Fitting a nanobody to a bacterial acylphosphatase

A phenylalanine sits on a loop of our target, an acylphosphatase from the bacterial candidate phyla, offering its aromatic ring to a binder. An isoleucine and a leucine extend this greasy patch, and arginines and an aspartate lie around it. The binder is a nanobody of 122 residues.

The target sequence: MPEYQKMRVFGRVQRVLFRDSARRRAAASGLTGYVRNAEDGSLEIVAAGDGAKVAELFEWAKRGPIFARVDRYEISAVSFPETFGDFIIKY

The starting nanobody: QVQLQESGGGLVQAGGSLRLSCAASGNFSRLNVAGWYRQAPGKEREFVAGIASSGTTEYADSVKGRFTISRDNAKNTVYLQMNSLKPEDTAVYYCAVDVTTEPNDPTTDQYWGQGTQVTVSS

A model of the two together, with the target as the first chain:
């Protein structure tokens, strides 16, 4: 059963092209999962695939795209009953 | 290793228009994200507008409806059309880009311009 890694990013992280940037990087790294804007203003990234590539994505997400300001983040493991076939933006 | 050539600023009366340009050159594969932030004296810098290689755009609420960002991929240039300018838009506008250096490497590098003064008189 695939285990996903989840990262929540807090700060000025919505409406600064974070989701688009995360999707592009995750797809280029062959990762599956999603990125979305949460109602509390945070950004949520859920990813699975090569462990080194997931770590690289999350390391990048600690700073985000050039217009973001990341104040803090949380990383945890999560399990899903289903697997994602691609890396998508969830709205 | 990547240079940003900024142009288009200046002095304009309220209600007027200006168009900023930011041309990227040097050793890179793709302009991934490009856009502007601005900073007025005594204030924190503010995101203005951005555009991704996918074509997705974002705008600060303060400029939405008045500013339009676009890109010309053949020229690696990003444009900010600023209409209905207000004195509150007075600031130094900095072009900022996020580039992909290698086609198959998701790693990006970030570059900032030297800034372009925009002054809107009432």
């Amino acid at each position: 059963m695939p285990e996903y890694q989840k990262m929540r990013v807090f700060g000025r992280v919505q409406r600064v092209l974070f989701r688009d940037s995360a999707r592009r990087r995750a797809a280029a790294s062959g990762l599956t999962g999603y990125v979305r804007n949460a109602e509390d203003g945070s950004l949520e990234i859920v990813a699975a695939g090569d462990g080194a590539k997931v770590a690289e994505l999350f390391e990048w997400a600690k700073r985000g795209p050039i217009f973001a300001r990341v104040d803090r983040y949380e990383i945890s493991a999560v399990s899903f009953p289903e697997t994602f076939g691609d890396f998508i933006i969830k709205y | 290793q990547v240079q940003l050539q900024e142009s288009g600023g200046g002095l304009v009366q309220a209600g007027g228009s200006l168009r900023l340009s930011c041309a990227a050159s040097g050793n890179f594969s793709r302009l991934n994200v490009a856009g502007w932030y601005r900073q007025a004296p005594g204030k924190e810098r503010e995101f203005v507008a951005g555009i991704a290689s996918s074509g997705t755009t974002e705008y600060a609420d303060s400029v939405k409806g008045r500013f339009t960002i676009s890109r010309d991929n053949a020229k690696n240039t990003v444009y900010l059309q600023m209409n209905s300018l207000k004195p509150e838009d007075t600031a130094v506008y900095y072009c900022a880009v996020d580039v992909t250096t290698e086609p198959n490497d998701p790693t990006t590098d970030q570059y900032w311009g030297q800034g372009t003064q925009v002054t809107v008189s009432s």

All structures and binding outcomes here are computed predictions, not measurements. Residues are numbered sequentially along each chain, not by an antibody scheme.

At the start, the nanobody's Val33, Tyr37, Phe47 and Ala96 surround that ring, target Phe67. Of the binding loops, CDR1 also reaches target Arg24, CDR2 covers target Arg15, Leu17 and Asp20, and CDR3 meets target Ile66 and Arg25. Each step mutates the template, meaning the best nanobody so far, and only an improvement replaces it.

Could S53E+E58I+P106L give the binder a tighter hold? No, the predicted hold is looser. Glu53 gains a salt bridge to target Arg24, and Leu106 keeps the backbone hydrogen bond to target Arg25. Ile58 lies against target Arg15, Val16 and Leu17, but cannot pair with the arginine's charge as Glu58 does. That loss may outweigh the gain.

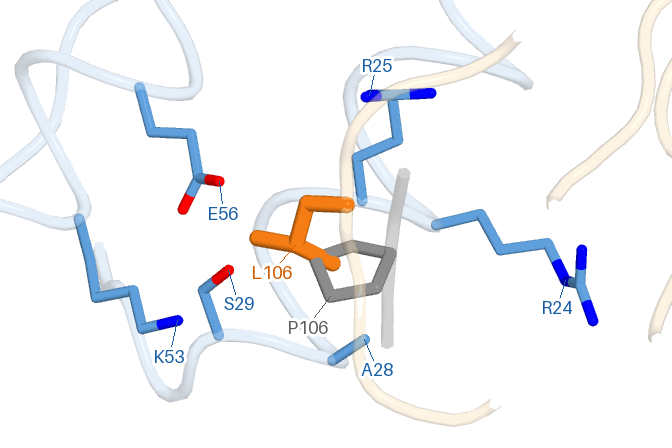
P106L near target Arg25 and Glu56, with the old side chain gray, the new one orange and target residues blue. Throughout, dashed lines are the polar contacts of just the one model drawn; the description keeps to bonds found in a majority of the models.

Which way does affinity move with A52R+E58W? Sharply downward, in the prediction. No reliable pose emerges, so any explanation is an inference. Tryptophan gives up the salt bridge to target Arg15, while arginine replaces an alanine lying against target Leu17 and Asp20, bringing positive charge to an arginine-rich site.

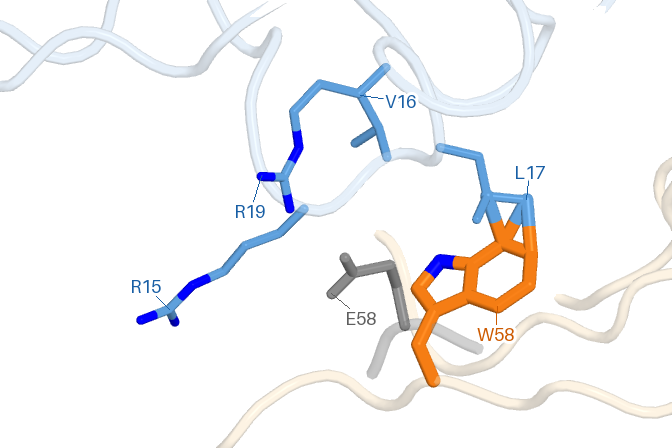
E58W beside target Arg15, Val16 and Leu17.

Is S54N+P106Q a better binder, a worse one or an equivalent? It is predicted to be far worse, and its position on the target is uncertain. In the template, Ser54 hydrogen-bonds to target Asp20, and the longer asparagine may not reproduce that geometry.

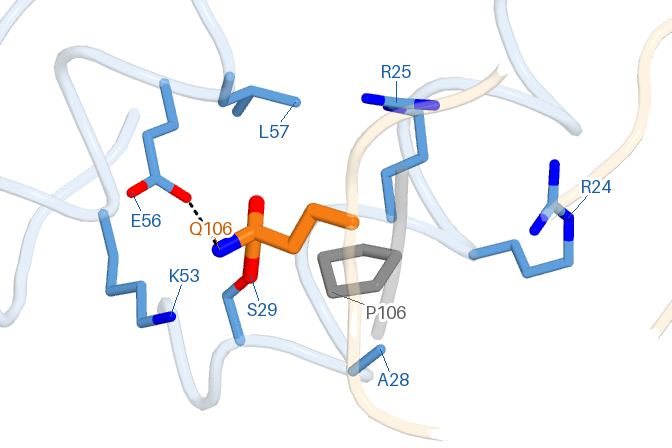
P106Q near target Arg25, Ala28 and Glu56.

What does G35W+I51L+T107E do to the strength of the complex? It greatly weakens the modelled complex, leaving no dependable pose. All three original residues only graze the target, but Gly35 lies by target Phe67, and a tryptophan there could take the space the ring needs.

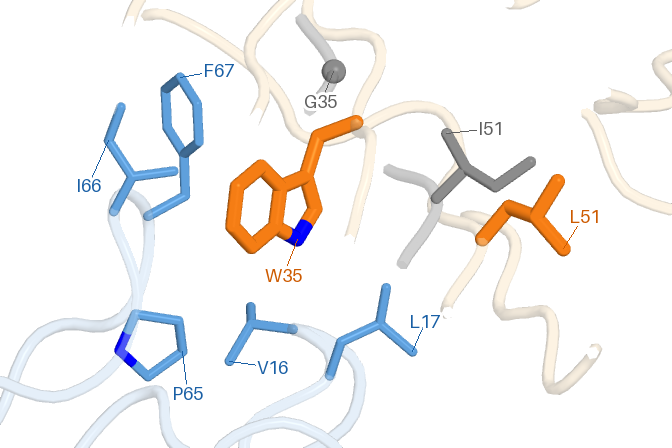
G35W and I51L with target Leu17, Ile66 and Phe67.

Is the interaction likely to be reinforced by G50E+V97P+Q110K? No, it is expected to be badly undermined. Without a trustworthy structure, we have only suspects: Glu50 puts a charge near the target's greasy Leu17 and Phe67, and Pro97 may distort the base of CDR3 near target Ile66.

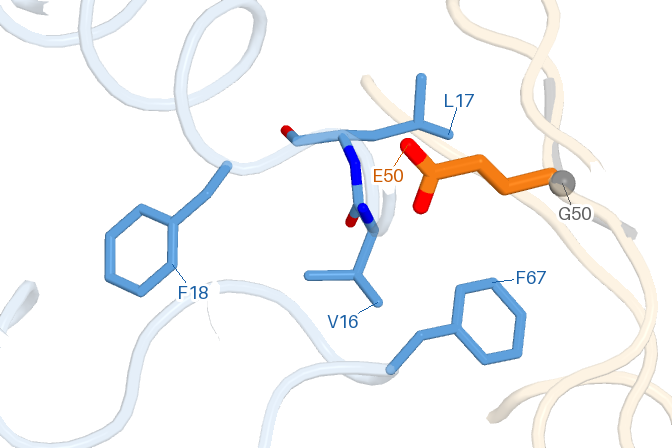
G50E laid onto the template's pose, near target Leu17 and Phe67.

Does A34I+G35V reduce how well the binder holds on? Yes, the computed hold is reduced, and the pose is unresolved. Both mutations enlarge small CDR1 residues at the edge of target Phe67, so crowding, especially at position 35, is again plausible.

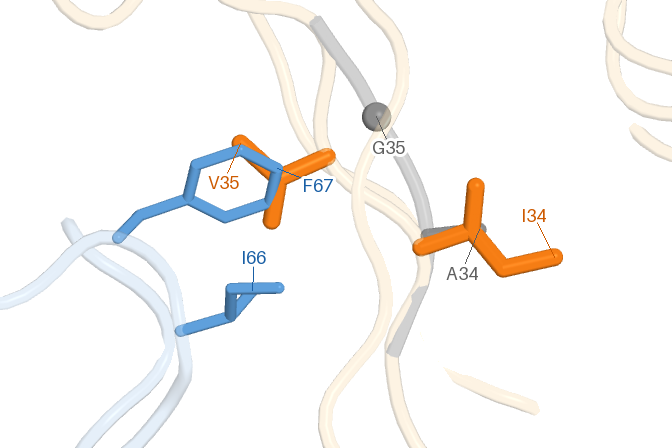
A34I and G35V laid onto the template's pose, by target Ile66 and Phe67.

Could N32D+S54R+T57A tighten the hold? No, the predicted hold is much looser, with no clear placement on the target. Aspartate ought to suit target Arg24, which Asn32 touches. The likelier problem is Arg54, a long side chain replacing the small hydroxyl bonded to target Asp20.

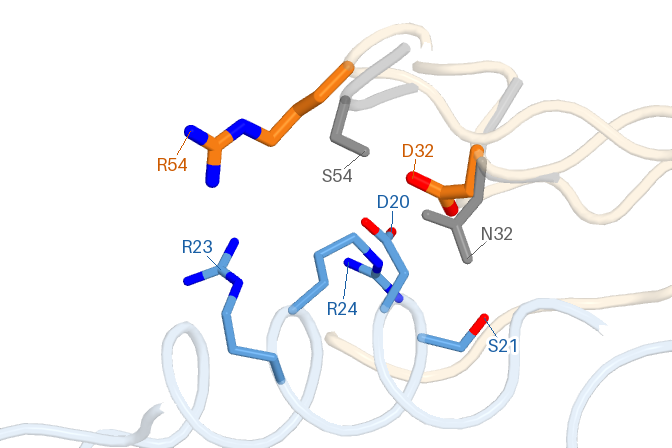
N32D and S54R laid onto the template's pose, near target Asp20 and Arg24.

Where does affinity go with S54H+P106K? Predicted affinity goes down. His54 hydrogen-bonds to target Arg24 instead of Asp20, and the binder's Thr56 loses its own bond to that aspartate. Lys106 also sits near target Lys53, a like charge. Either change could be costly.

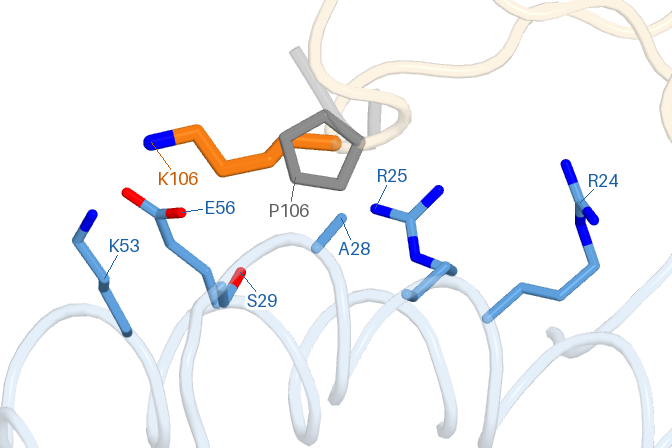
P106K near target Arg25, Lys53 and Glu56.

Does P106E+T107E make a better, worse or equivalent binder? About equivalent in the prediction, so the template stays. Glu106 retains the backbone hydrogen bond to target Arg25 and rests against target Ala28. Glu107, like the threonine before it, hardly reaches the arginine, so neither new charge forms a salt bridge.

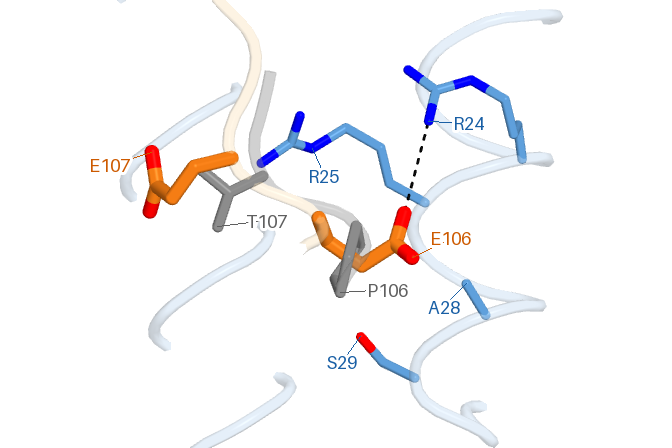
P106E and T107E by target Arg25 and Ala28.

How does T56P+E58V affect the strength of the complex? The modelled complex is much weaker, and its arrangement is in doubt. Proline lacks the hydroxyl that Thr56 offers target Asp20, and valine cannot form Glu58's salt bridge to target Arg15. Losing two polar anchors at once may be too much for CDR2.

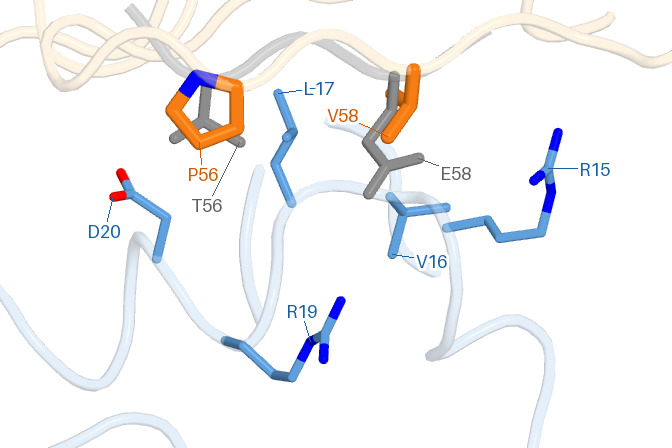
T56P and E58V with target Arg15, Leu17 and Asp20.

Is A34M+P106S likely to reinforce the interaction? No, it is predicted to stay much as it is, and neither mutation is kept. Met34, like the alanine, remains marginal to target Phe67. Ser106 touches target Glu56 and preserves the bond to target Arg25, which uses the backbone and so needs no proline.

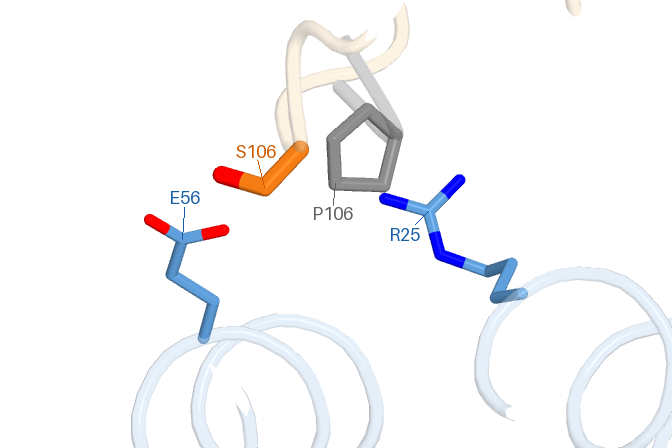
P106S with target Arg25 and Glu56, the old binder laid onto the new pose.

Does N32D+Y59H+Q110K reduce the binder's hold? No, the predicted hold becomes firmer, and this is the new template. Asp32 turns a simple contact with target Arg24 into a salt bridge. Lys110 still lies along target Ile66 and adds a hydrogen bond to the backbone of target Gly64. These gains seem to outweigh losses at target Arg15, which no longer bonds to binder residue 59 or pairs with Glu58. N32D and Q110K both appear in earlier losing steps, which suggests their companions are at fault there.

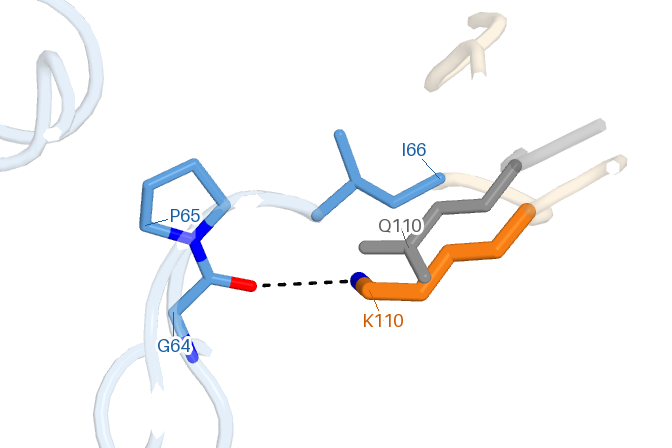
Q110K beside target Gly64, Pro65 and Ile66.

Could A96W+D98Y+T100W give a tighter hold? No, the computed hold is far looser, and no convincing pose is found. Ala96 is tucked against target Ile66 and Phe67, while Asp98 hydrogen-bonds to that isoleucine's backbone. Three large aromatic side chains may overfill the interface and sacrifice that bond.

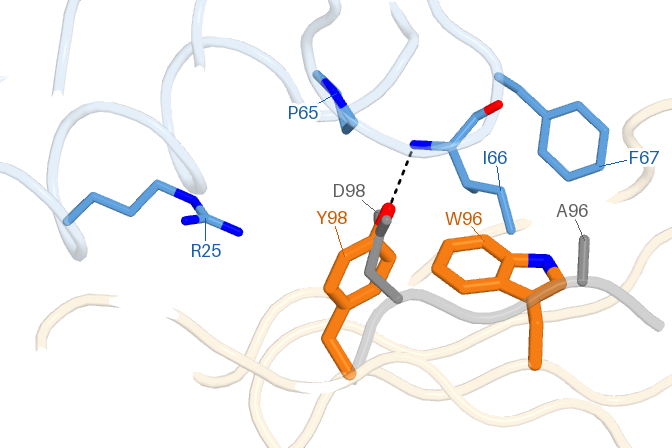
A96W and D98Y near target Pro65, Ile66 and Phe67.

In which direction does A52L+P106S+T108D move affinity? Steeply downward, according to the prediction. Asp108 gains a salt bridge to target Arg25, and Ser106 a hydrogen bond to target Glu56. In CDR2, however, Leu52 now touches target Asp20 as well as Leu17, while the binder's Ser54 loses its bond to the former and Thr56 its contact with the latter. The leucine may be displacing its neighbours, though this step cannot isolate it.

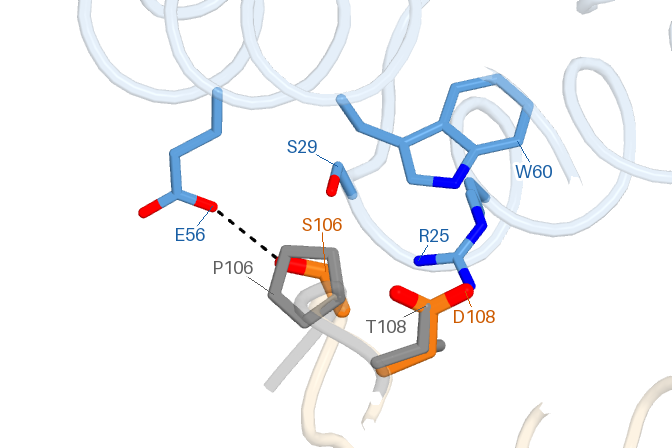
P106S and T108D with target Arg25, Glu56 and Trp60.

Does R30I+G35F+T108I yield a better, worse or equivalent binder? A far worse one is predicted, with no settled pose. Removing Arg30 should ease repulsion from target Arg24, and Thr108 only skims target Arg25 and Trp60. Suspicion falls on Phe35, beside target Phe67, since this is the third loss to include a replacement of that glycine.

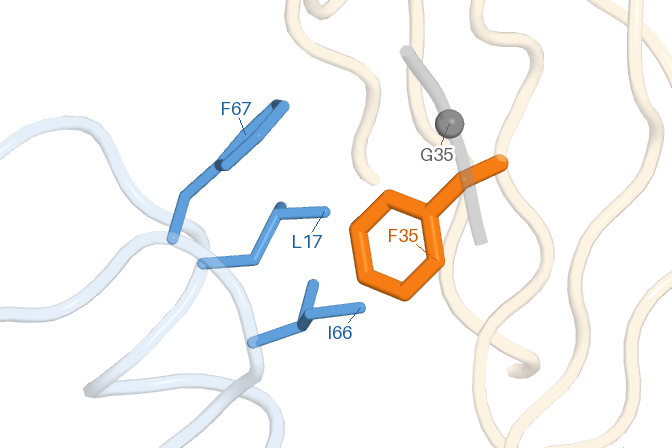
G35F by target Leu17, Ile66 and Phe67.

What does T108D+Y111I do to the strength of the complex? It strengthens the modelled complex, and both mutations join the template. Where threonine hardly reaches, Asp108 forms a salt bridge with target Arg25 and a hydrogen bond to target Trp60. Ile111, like the tyrosine, stays at the fringe of target Ile66, and Glu58 regains its bridge to target Arg15. The contacts point to the aspartate, although it is not tested alone.

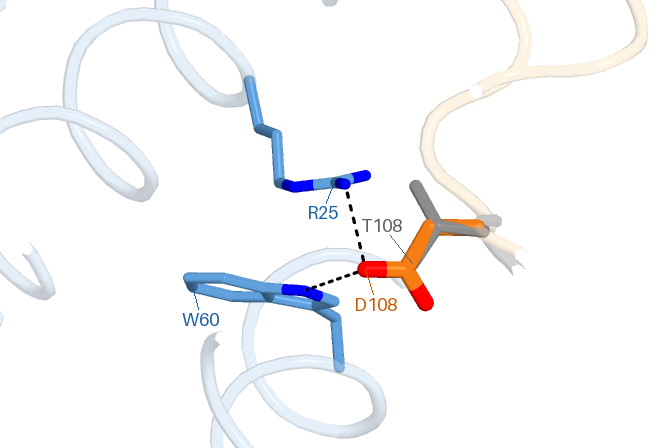
T108D with target Arg25 and Trp60.

Is the interaction likely to be reinforced by A52H+D105P? Yes, it is predicted to be, and the pair is carried forward. His52 keeps the alanine's contacts with target Leu17 and Asp20 and extends to target Arg24. Ser54 stays bonded to target Asp20, so a flat, polar ring may fit here better than leucine or arginine. Pro105 scarcely meets the target and might instead act on the loop's shape. Asp108 keeps its salt bridge but loses its bond to target Trp60.

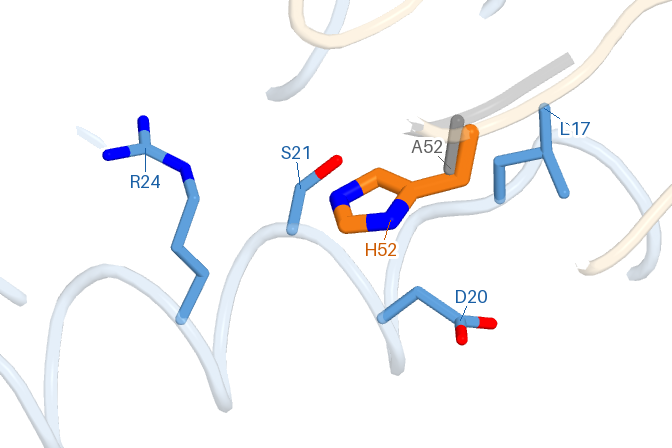
A52H among target Leu17, Asp20 and Arg24.

Does V33I+E58Q reduce how well the binder holds the target? Yes, the predicted hold is reduced. Ile33 adds target Pro65 to the valine's contacts with target Leu17 and Phe67. Gln58 still lies against target Arg15 and Leu17 but has no charge for the salt bridge, and His59 loses a backbone bond to that arginine that the template has recovered. The weaker grip on Arg15 is the likely cost.

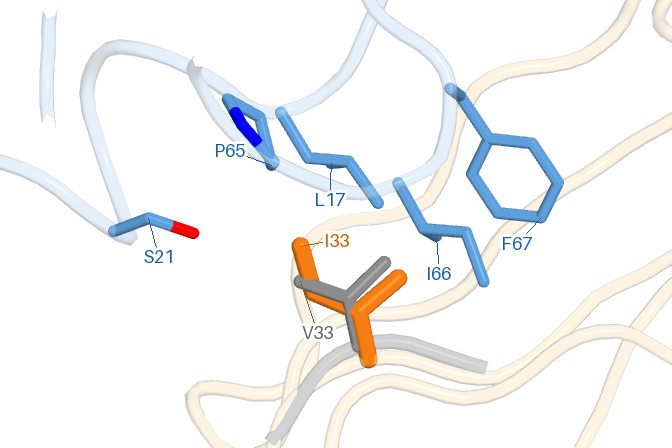
V33I near target Leu17, Pro65 and Phe67.

The best design overall carries N32D+A52H+Y59H+D105P+T108D+Q110K+Y111I. It is predicted to bind far better than the starting nanobody, with a confidently modelled interface.

Its sequence: QVQLQESGGGLVQAGGSLRLSCAASGNFSRLDVAGWYRQAPGKEREFVAGIHSSGTTEHADSVKGRFTISRDNAKNTVYLQMNSLKPEDTAVYYCAVDVTTEPNPPTDDKIWGQGTQVTVSS

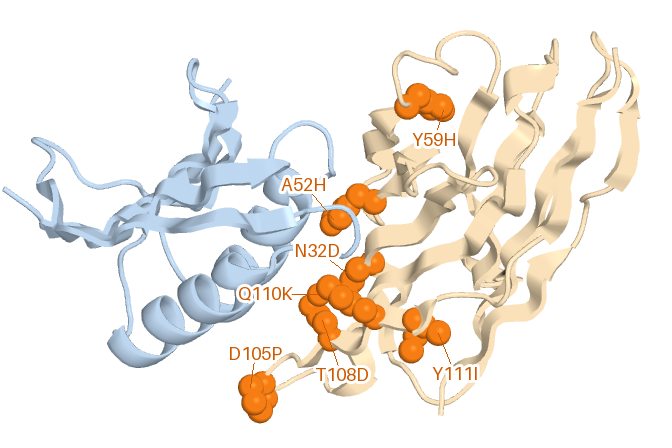
The whole final complex, with the target pale blue, the binder pale orange and side chains that differ from the start as orange spheres.

What does this target want from a binder? The predictions favor a greasy cradle for its Ile66 and Phe67, built from the nanobody's Val33, Tyr37, Phe47, Ala96 and Trp112, with positions 35 and 96 left small. At the edge, the binder's Asp98 and Lys110 hydrogen-bond to the backbone of the same target loop. Target Asp20 suits the small hydroxyl side chains of Ser54 and Thr56, with His52 alongside. Three target arginines each take acidic partners: Glu58 and Asp61 for Arg15, Asp32 for Arg24, and Asp108 for Arg25. Placement matters, because glutamates at 106 and 107 bring no predicted gain.

Every step combines mutations, so blame for any single one is an inference. Still, the predictions argue against adding bulk beside target Phe67, enlarging the binder's Ser54, or taking the negative charge from its Glu58.